Side-chain swaps in a minibinder against an IPT/TIG domain protein

The target, an IPT/TIG domain-containing protein from a Vulcanimicrobiota bacterium: MRWLSLCVAAIATASMLWTTACTSSTTIKTVCPQTLSFPVALIYPAASATNVPVNAGTILVQGGFTGRDVSVVVMSLSPPSSLVVQAPLGPPPTPLPTPLSTPAILARYPLASIAMPQLVVNTEYSVVMVENFAASPVCPAISQPLGGFITQP

The starting binder, 68 residues long: PPRFSERQKRRFGKVFKRHDPAAYRLYRRQARLDREGKLSEAAKRRYDNQFTMAFLAVVARLRARAAQ

The two are predicted to dock like this:
Amino acid sequence: MRWLSLCVAAIATASMLWTTACTSSTTIKTVCPQTLSFPVALIYPAASATNVPVNAGTILVQGGFTGRDVSVVVMSLSPPSSLVVQAPLGPPPTPLPTPLSTPAILARYPLASIAMPQLVVNTEYSVVMVENFAASPVCPAISQPLGGFITQP
Amino acid sequence: PPRFSERQKRRFGKVFKRHDPAAYRLYRRQARLDREGKLSEAAKRRYDNQFTMAFLAVVARLRARAAQ
Repeated sequence: MRWLSLCVAAIATASMLWTTACTSSTTIKTVCPQTLSFPVALIYPAASATNVPVNAGTILVQGGFTGRDVSVVVMSLSPPSSLVVQAPLGPPPTPLPTPLSTPAILARYPLASIAMPQLVVNTEYSVVMVENFAASPVCPAISQPLGGFITQP
Repeated sequence: PPRFSERQKRRFGKVFKRHDPAAYRLYRRQARLDREGKLSEAAKRRYDNQFTMAFLAVVARLRARAAQ
């Protein structure tokens, strides 16, 4: 009979080799970064600041991120939870907003910013830096919270 | 380096319970292990990363749905 034939045909149509499947491919081991390998801090708003203006228009960070594929994420987890922005770094504004967090250990590192929309009053926001690895695309993105702040009433 | 506070982690849990059951299970596991004193500093940082990435994925799905 034919059960052999059926098997063969199924397998063949199976090109199914989708095998695809096999694809399961998942086993390649690469040494991927688990943490940011450079110092970085939130500079504006100052970490743990309260009464932050909703219209300041910027977040400032300072750190060793030159040449790295980074972005800054600002999110609110207060109900209703929202992602406010995820943006790559740009040059800081002129003039700088105040007050700044000014850790001396970072003073020699670049200052950078992201643009921000107007925020919601009386709301807690968290700031996170995310790094992607385009040169090693098997490595997942990593991130580090930089701190948070609370807006004006 | 700063990490997410306990309040922030509970808020991640509320978002995941509504929008991402797999991430909610991850949150529940982290909370259990933390209560049991079984999380290393490195594990705490990995969970913070996983919460950030899962939250970004939730937002992306919600925005894609709204754009339809």

The site is a stretch of β-strands and adjoining loops. On the target, Val73, Met75, Leu77, Val128 and Val130 offer nonpolar surface, while Glu124, Ser126 and Ser143 offer polar partners. The binder meets it with its N-terminal loop and its first and third helices. Every structure and change in binding described here is a computational prediction, not an observation.

Each candidate carries one swap and is compared with the parent, the best design up to that point.

Candidate 1. The swap is threonine 52 to glutamine, in the binder's third helix, where the threonine packs against the target's Ser143. Introduced into the binder, it gives a predicted affinity that is severely compromised. The model cannot place this variant on the target with confidence. Glutamine is longer and lacks threonine's branch near the backbone, so it may not fit the same space.

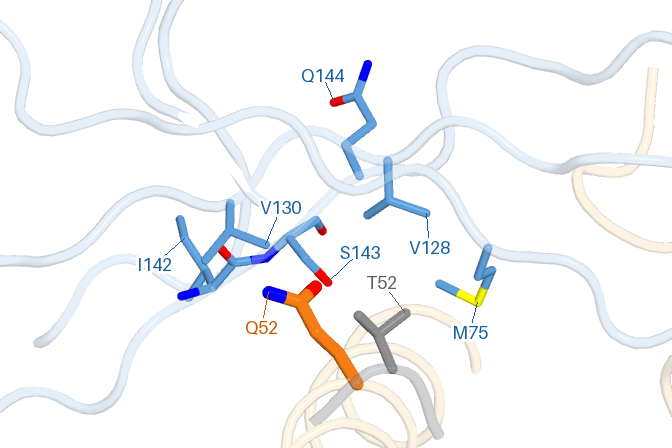
Threonine 52 to glutamine, laid onto the parent's pose, with the old side chain gray, the new one orange and target residues, including Val128, Val130 and Ser143, blue. In every panel, a dashed line is a polar contact in that particular model; the text goes by what most predictions agree on, which may be fewer bonds.

Candidate 2. Arginine 46 to glutamine changes a third-helix residue that only grazes the target's Gln34. This variant is predicted to bind about as tightly as the parent, which stays in place. Glutamine grazes Gln34 too, suggesting that the positive charge matters little here.

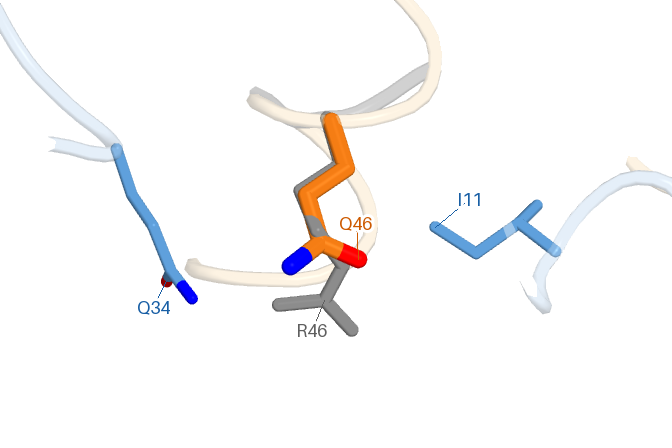
Arginine 46 to glutamine, near the target's Ile11 and Gln34.

Candidate 3. Arginine 46 to phenylalanine puts a ring at the same position, beside the target's Gln34. It seems from the model that this variant binds far less strongly than the parent. No reliable pose emerges. So faint a contact does not explain the loss, though with glutamine tolerated, this spot may prefer a flexible, polar side chain.

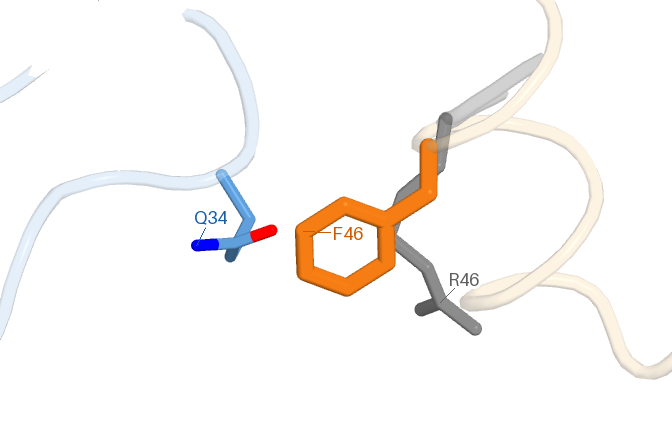
Arginine 46 to phenylalanine, laid onto the parent's pose near the target's Gln34.

Candidate 4. Glutamine 30 to tyrosine lies in the binder's second helix, where the glutamine has no steady contact with the target. Predicted affinity following the swap increases, and this candidate becomes the parent. The tyrosine makes no steady contact either, so the interface does not explain the gain. The ring might help the binder's own helices pack.

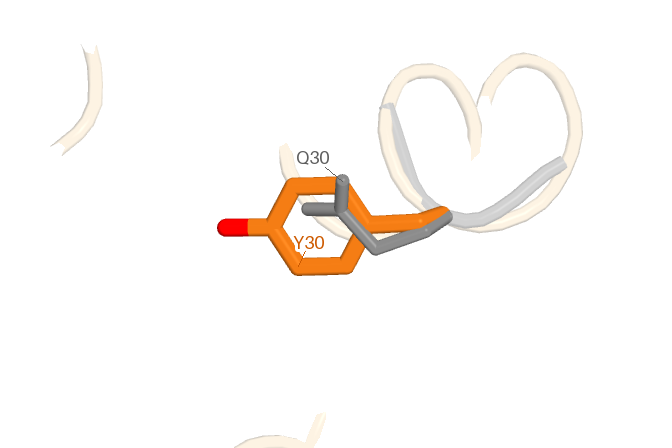
Glutamine 30 to tyrosine, with no target residue close enough to draw.

Candidate 5. Phenylalanine 4 to methionine alters the binder's N-terminal loop, where the ring rests on the target's Val128 and Pro145. With methionine present, the binder's hold is expected to loosen. The new side chain leaves Val128 and only brushes Pro145, and the binder's Met53 loses the target's Ile142. A broad, rigid ring probably covers this nonpolar patch better than a flexible chain.

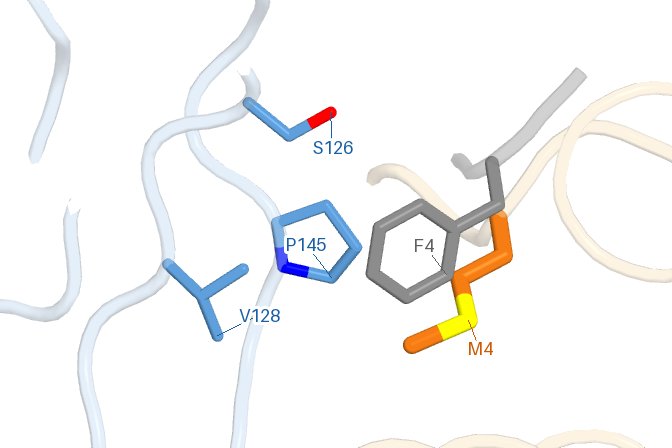
Phenylalanine 4 to methionine, with the target's Ser126, Val128 and Pro145.

Candidate 6. Arginine 11 to histidine is in the first helix, where the arginine packs on the target's Leu77 and forms a salt bridge with its Glu124. The model makes this a likely poorer binder than the parent. Histidine keeps Leu77 and touches the target's Pro79, but the salt bridge is gone. Being shorter and mostly uncharged, it is probably a weak partner for the glutamate.

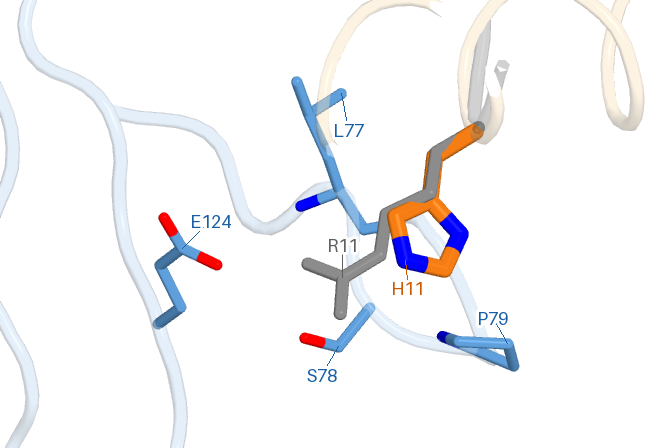
Arginine 11 to histidine, with the target's Leu77, Ser78, Pro79 and Glu124.

Candidate 7. Arginine 11 to proline replaces the same partner of the target's Leu77 and Glu124. The swap gives a computed affinity that is badly compromised. Proline still touches Leu77, but the salt bridge disappears and the pose shifts. The binder's Gln8, Phe12 and Met53 lose their links to the target's Ser126, Leu77 and Ile142, respectively. Proline has no backbone NH for helical hydrogen bonding, so it probably distorts the first helix.

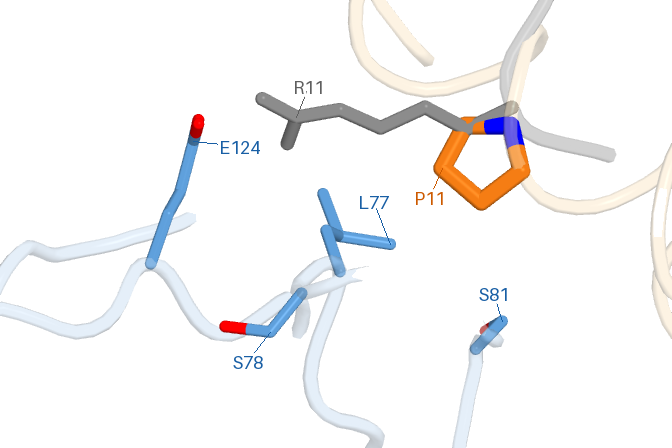
Arginine 11 to proline, with the target's Leu77, Ser78, Ser81 and Glu124.

Candidate 8. Phenylalanine 55 to histidine changes a third-helix ring that lies against the target's Met75, Leu77, Ser81 and Ser82. This variant is predicted to bind less tightly than the parent. Histidine holds on to Met75 and Leu77 but loses the serines. Its smaller, more polar ring likely fills the space less well.

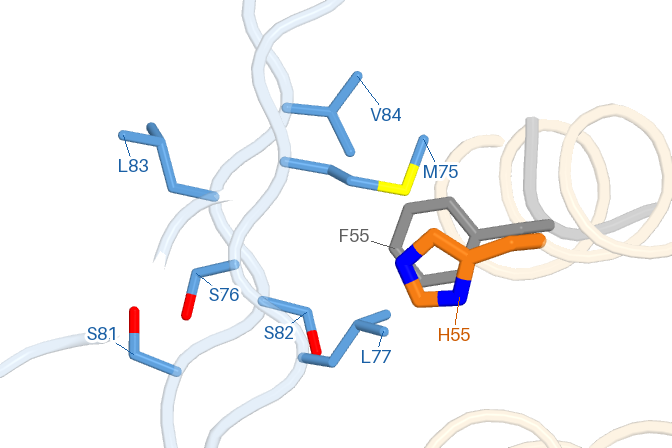
Phenylalanine 55 to histidine, with the target's Met75, Leu77, Ser81 and Ser82.

Candidate 9. Phenylalanine 12 to asparagine affects a first-helix residue that also packs on the target's Met75 and Leu77. In the model, this variant seems to bind much less strongly than the parent. Its placement on the target becomes uncertain. A short, polar amide is presumably a poor cover for these greasy side chains.

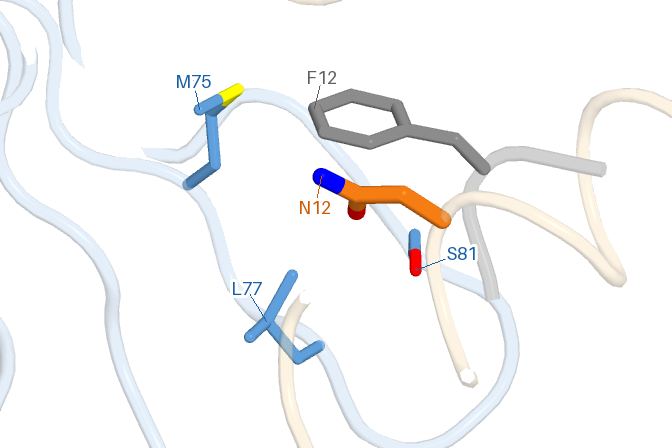
Phenylalanine 12 to asparagine, with the target's Met75, Leu77 and Ser81.

Candidate 10. Arginine 63 to isoleucine sits late in the third helix, where the arginine hydrogen-bonds to the backbone of the target's Leu83. Relative to the parent, computed affinity falls sharply. The model settles on no dependable arrangement. Isoleucine's side chain cannot donate a hydrogen bond, so this end of the helix may lose its tether.

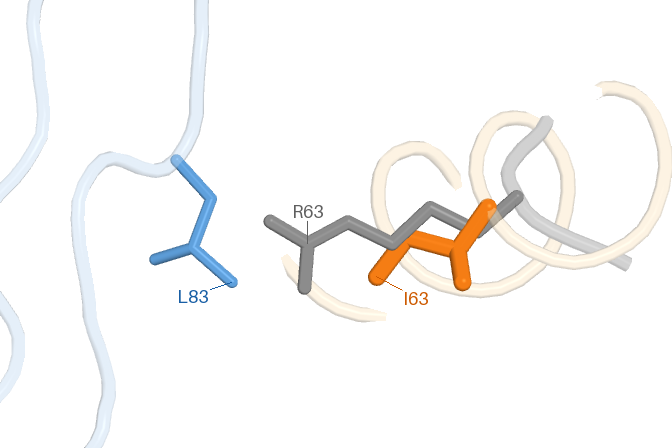
Arginine 63 to isoleucine, laid onto the parent's pose near the target's Leu83.

Candidate 11. Glutamine 8 to arginine is in the first helix, where the glutamine packs on the target's Leu77 and hydrogen-bonds to its Ser126. Once arginine is present, the binder's hold is predicted to loosen greatly. The complex cannot be modelled with confidence. Although the target's acidic Glu124 is nearby, arginine may be too long for the space, and it adds charge close to the binder's own Arg7 and Arg11.

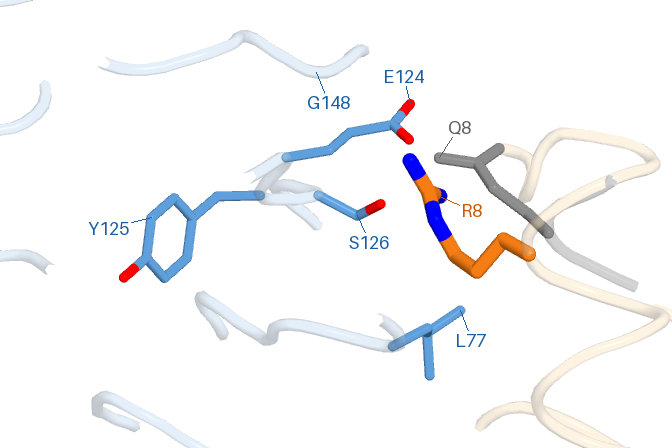
Glutamine 8 to arginine, laid onto the parent's pose with the target's Leu77, Glu124 and Ser126.

Candidate 12. Phenylalanine 55 to leucine puts a branched chain in place of the ring that meets the target's Met75, Leu77, Ser81 and Ser82. The prediction is a far poorer binder than the parent. Leucine keeps only Met75, while the binder's Phe12 loses Met75 and its Met53 loses the target's Ile142. Since histidine costs less, a flat ring may matter more here than hydrophobicity alone.

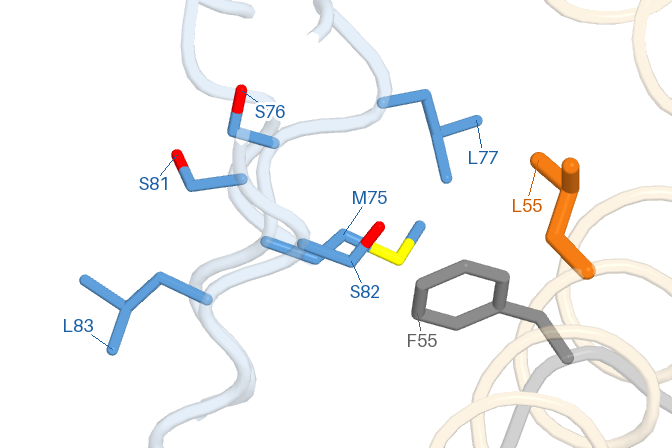
Phenylalanine 55 to leucine, with the target's Met75, Leu77, Ser81 and Ser82.

Candidate 13. Leucine 56 to lysine changes a third-helix residue packed against the target's Val73 and Leu83. Introduced into the binder, it leaves predicted affinity heavily compromised. No trustworthy pose is found. The likely cost is pressing a charge against nonpolar side chains, away from water.

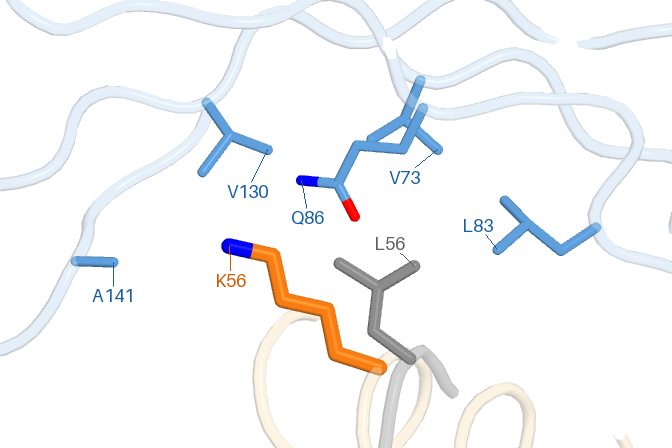
Leucine 56 to lysine, laid onto the parent's pose with the target's Val73, Leu83 and Val130.

Candidate 14. Phenylalanine 55 to methionine offers a flexible chain to the target's Met75, Leu77, Ser81 and Ser82. This variant is expected to bind far less tightly than the parent. Methionine keeps Met75 and Leu77 and loses the serines, just as histidine does, so the contacts do not explain its larger loss. A preference for a flat, rigid ring would fit all three swaps at this position.

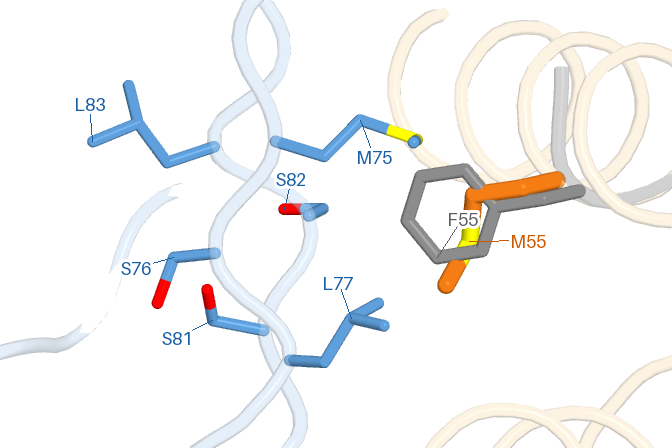
Phenylalanine 55 to methionine, with the target's Met75, Leu77, Ser81 and Ser82.

Candidate 15. Alanine 60 to glutamate is in the third helix, where the alanine has no steady contact with the target. It seems from the model that this variant binds more strongly, and it becomes the parent, with Tyr30 retained. The glutamate makes no steady contact, but the interface adjusts. The binder's Val15 and Phe55 now pack on the target's Pro80, and its Asn49 gains a hydrogen bond to the backbone of the target's Ala141. Meanwhile the binder's Gln8, Met53 and Phe55 let go of Leu77, Ile142 and Ser82, respectively. The benefit appears indirect, perhaps because glutamate steadies the helix by pairing with nearby arginines.

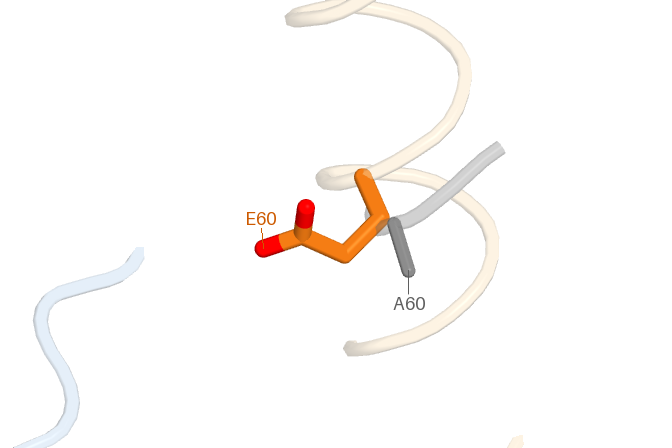
Alanine 60 to glutamate, with no target residue close enough to draw.

Candidate 16. Asparagine 49 to leucine changes a third-helix residue that packs on the target's Ile142 and hydrogen-bonds to Ser143 and to the backbone at Ala141 and Ser143. Predicted affinity following the swap decreases steeply. The binder no longer docks convincingly. Leucine is similar in size but has no amide, so it probably leaves these polar groups without a partner.

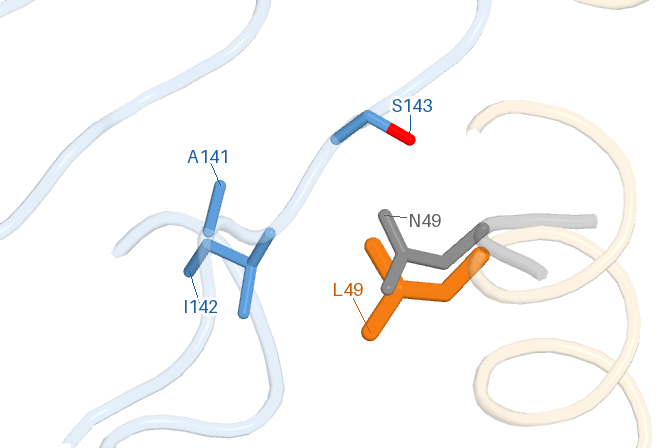
Asparagine 49 to leucine, laid onto the parent's pose with the target's Ala141, Ile142 and Ser143.

Candidate 17. Leucine 62 to phenylalanine enlarges a third-helix residue that just brushes the target's Pro80. With the ring present, the binder's hold is expected to loosen considerably. Phenylalanine finds no steady contact, and the pose shifts. The binder's Phe55 loses the target's Pro80 and Ser81, and its Asn49 loses the bond to Ala141. The extra bulk may disturb how the helix sits beside the Pro80 loop.

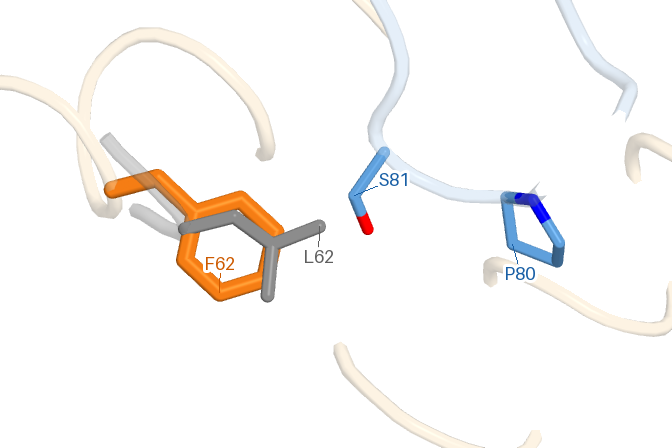
Leucine 62 to phenylalanine, with the target's Pro80 and Ser81.

Candidate 18. Arginine 11 to proline is tried on the Glu60 parent, where the arginine packs on the target's Leu77 without a steady salt bridge. The model rates this a much poorer binder than the parent. Proline keeps Leu77, and the binder's Phe4 and Thr52 pick up the target's Met75 and Ser143, respectively. However, the binder's Asn49 loses its bond to Ala141, Phe55 loses Pro80 and Val59 loses Ser81. With no salt bridge to forfeit this time, helix distortion is the likelier cause.

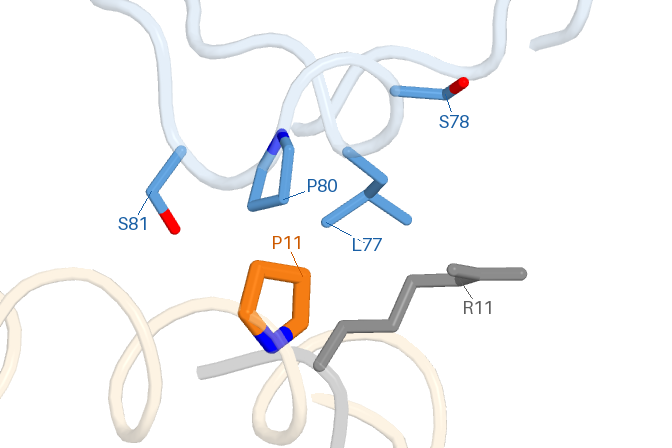
Arginine 11 to proline, with the target's Leu77, Ser78, Pro80 and Ser81.

The best design overall is candidate 15, which carries glutamine 30 to tyrosine and alanine 60 to glutamate. It is predicted to bind far better than the starting design, and its interface is modelled with confidence.

Its sequence: PPRFSERQKRRFGKVFKRHDPAAYRLYRRYARLDREGKLSEAAKRRYDNQFTMAFLAVVERLRARAAQ

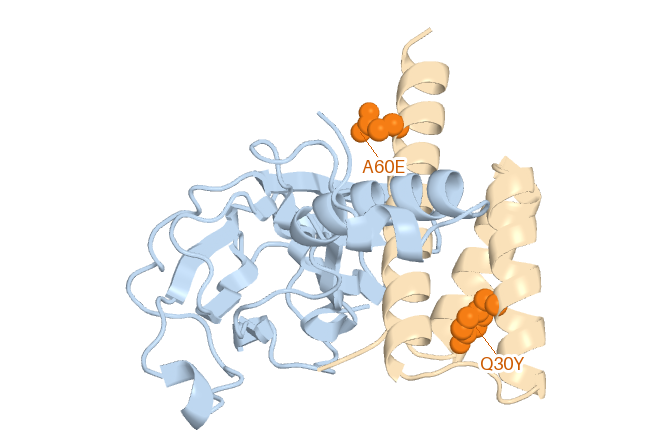
The whole final complex, with the target pale blue, the binder pale orange and the changed side chains, Tyr30 and Glu60, as orange spheres.

For this target, the predictions favor a nonpolar center built from the binder's Phe12 and Phe55 over the target's Met75 and Leu77, with Phe55 also reaching Pro80 and Ser81. Position 55 does best with phenylalanine, and even other hydrophobic chains substitute poorly. The binder's Phe4 supplies another ring for the target's Val128 and Pro145, and its Leu56 supplies uncharged cover for Val73.

Around that center, they favor polar side chains of suitable reach: on the binder, Gln8 for the target's Ser126, Asn49 for Ala141 and Ser143, and Arg63 for the backbone around Ser82 and Leu83. Arginine is preferred at position 11 and compact threonine at 52, while 46 accepts arginine or glutamine. The binder's Arg7 pairs with the target's Glu124 and its Met53 packs on Val130 and Ala141, though neither is tested by a swap.

The predictions argue against proline in the first helix, charged or small polar groups on the nonpolar patches, hydrophobic replacements for the hydrogen-bonding residues, longer side chains at 8 and 52, and phenylalanine at 46 or 62. Both predicted gains, Tyr30 and Glu60, lie outside steady contact with the target, which favors keeping the contact residues and exploring the positions that may support them.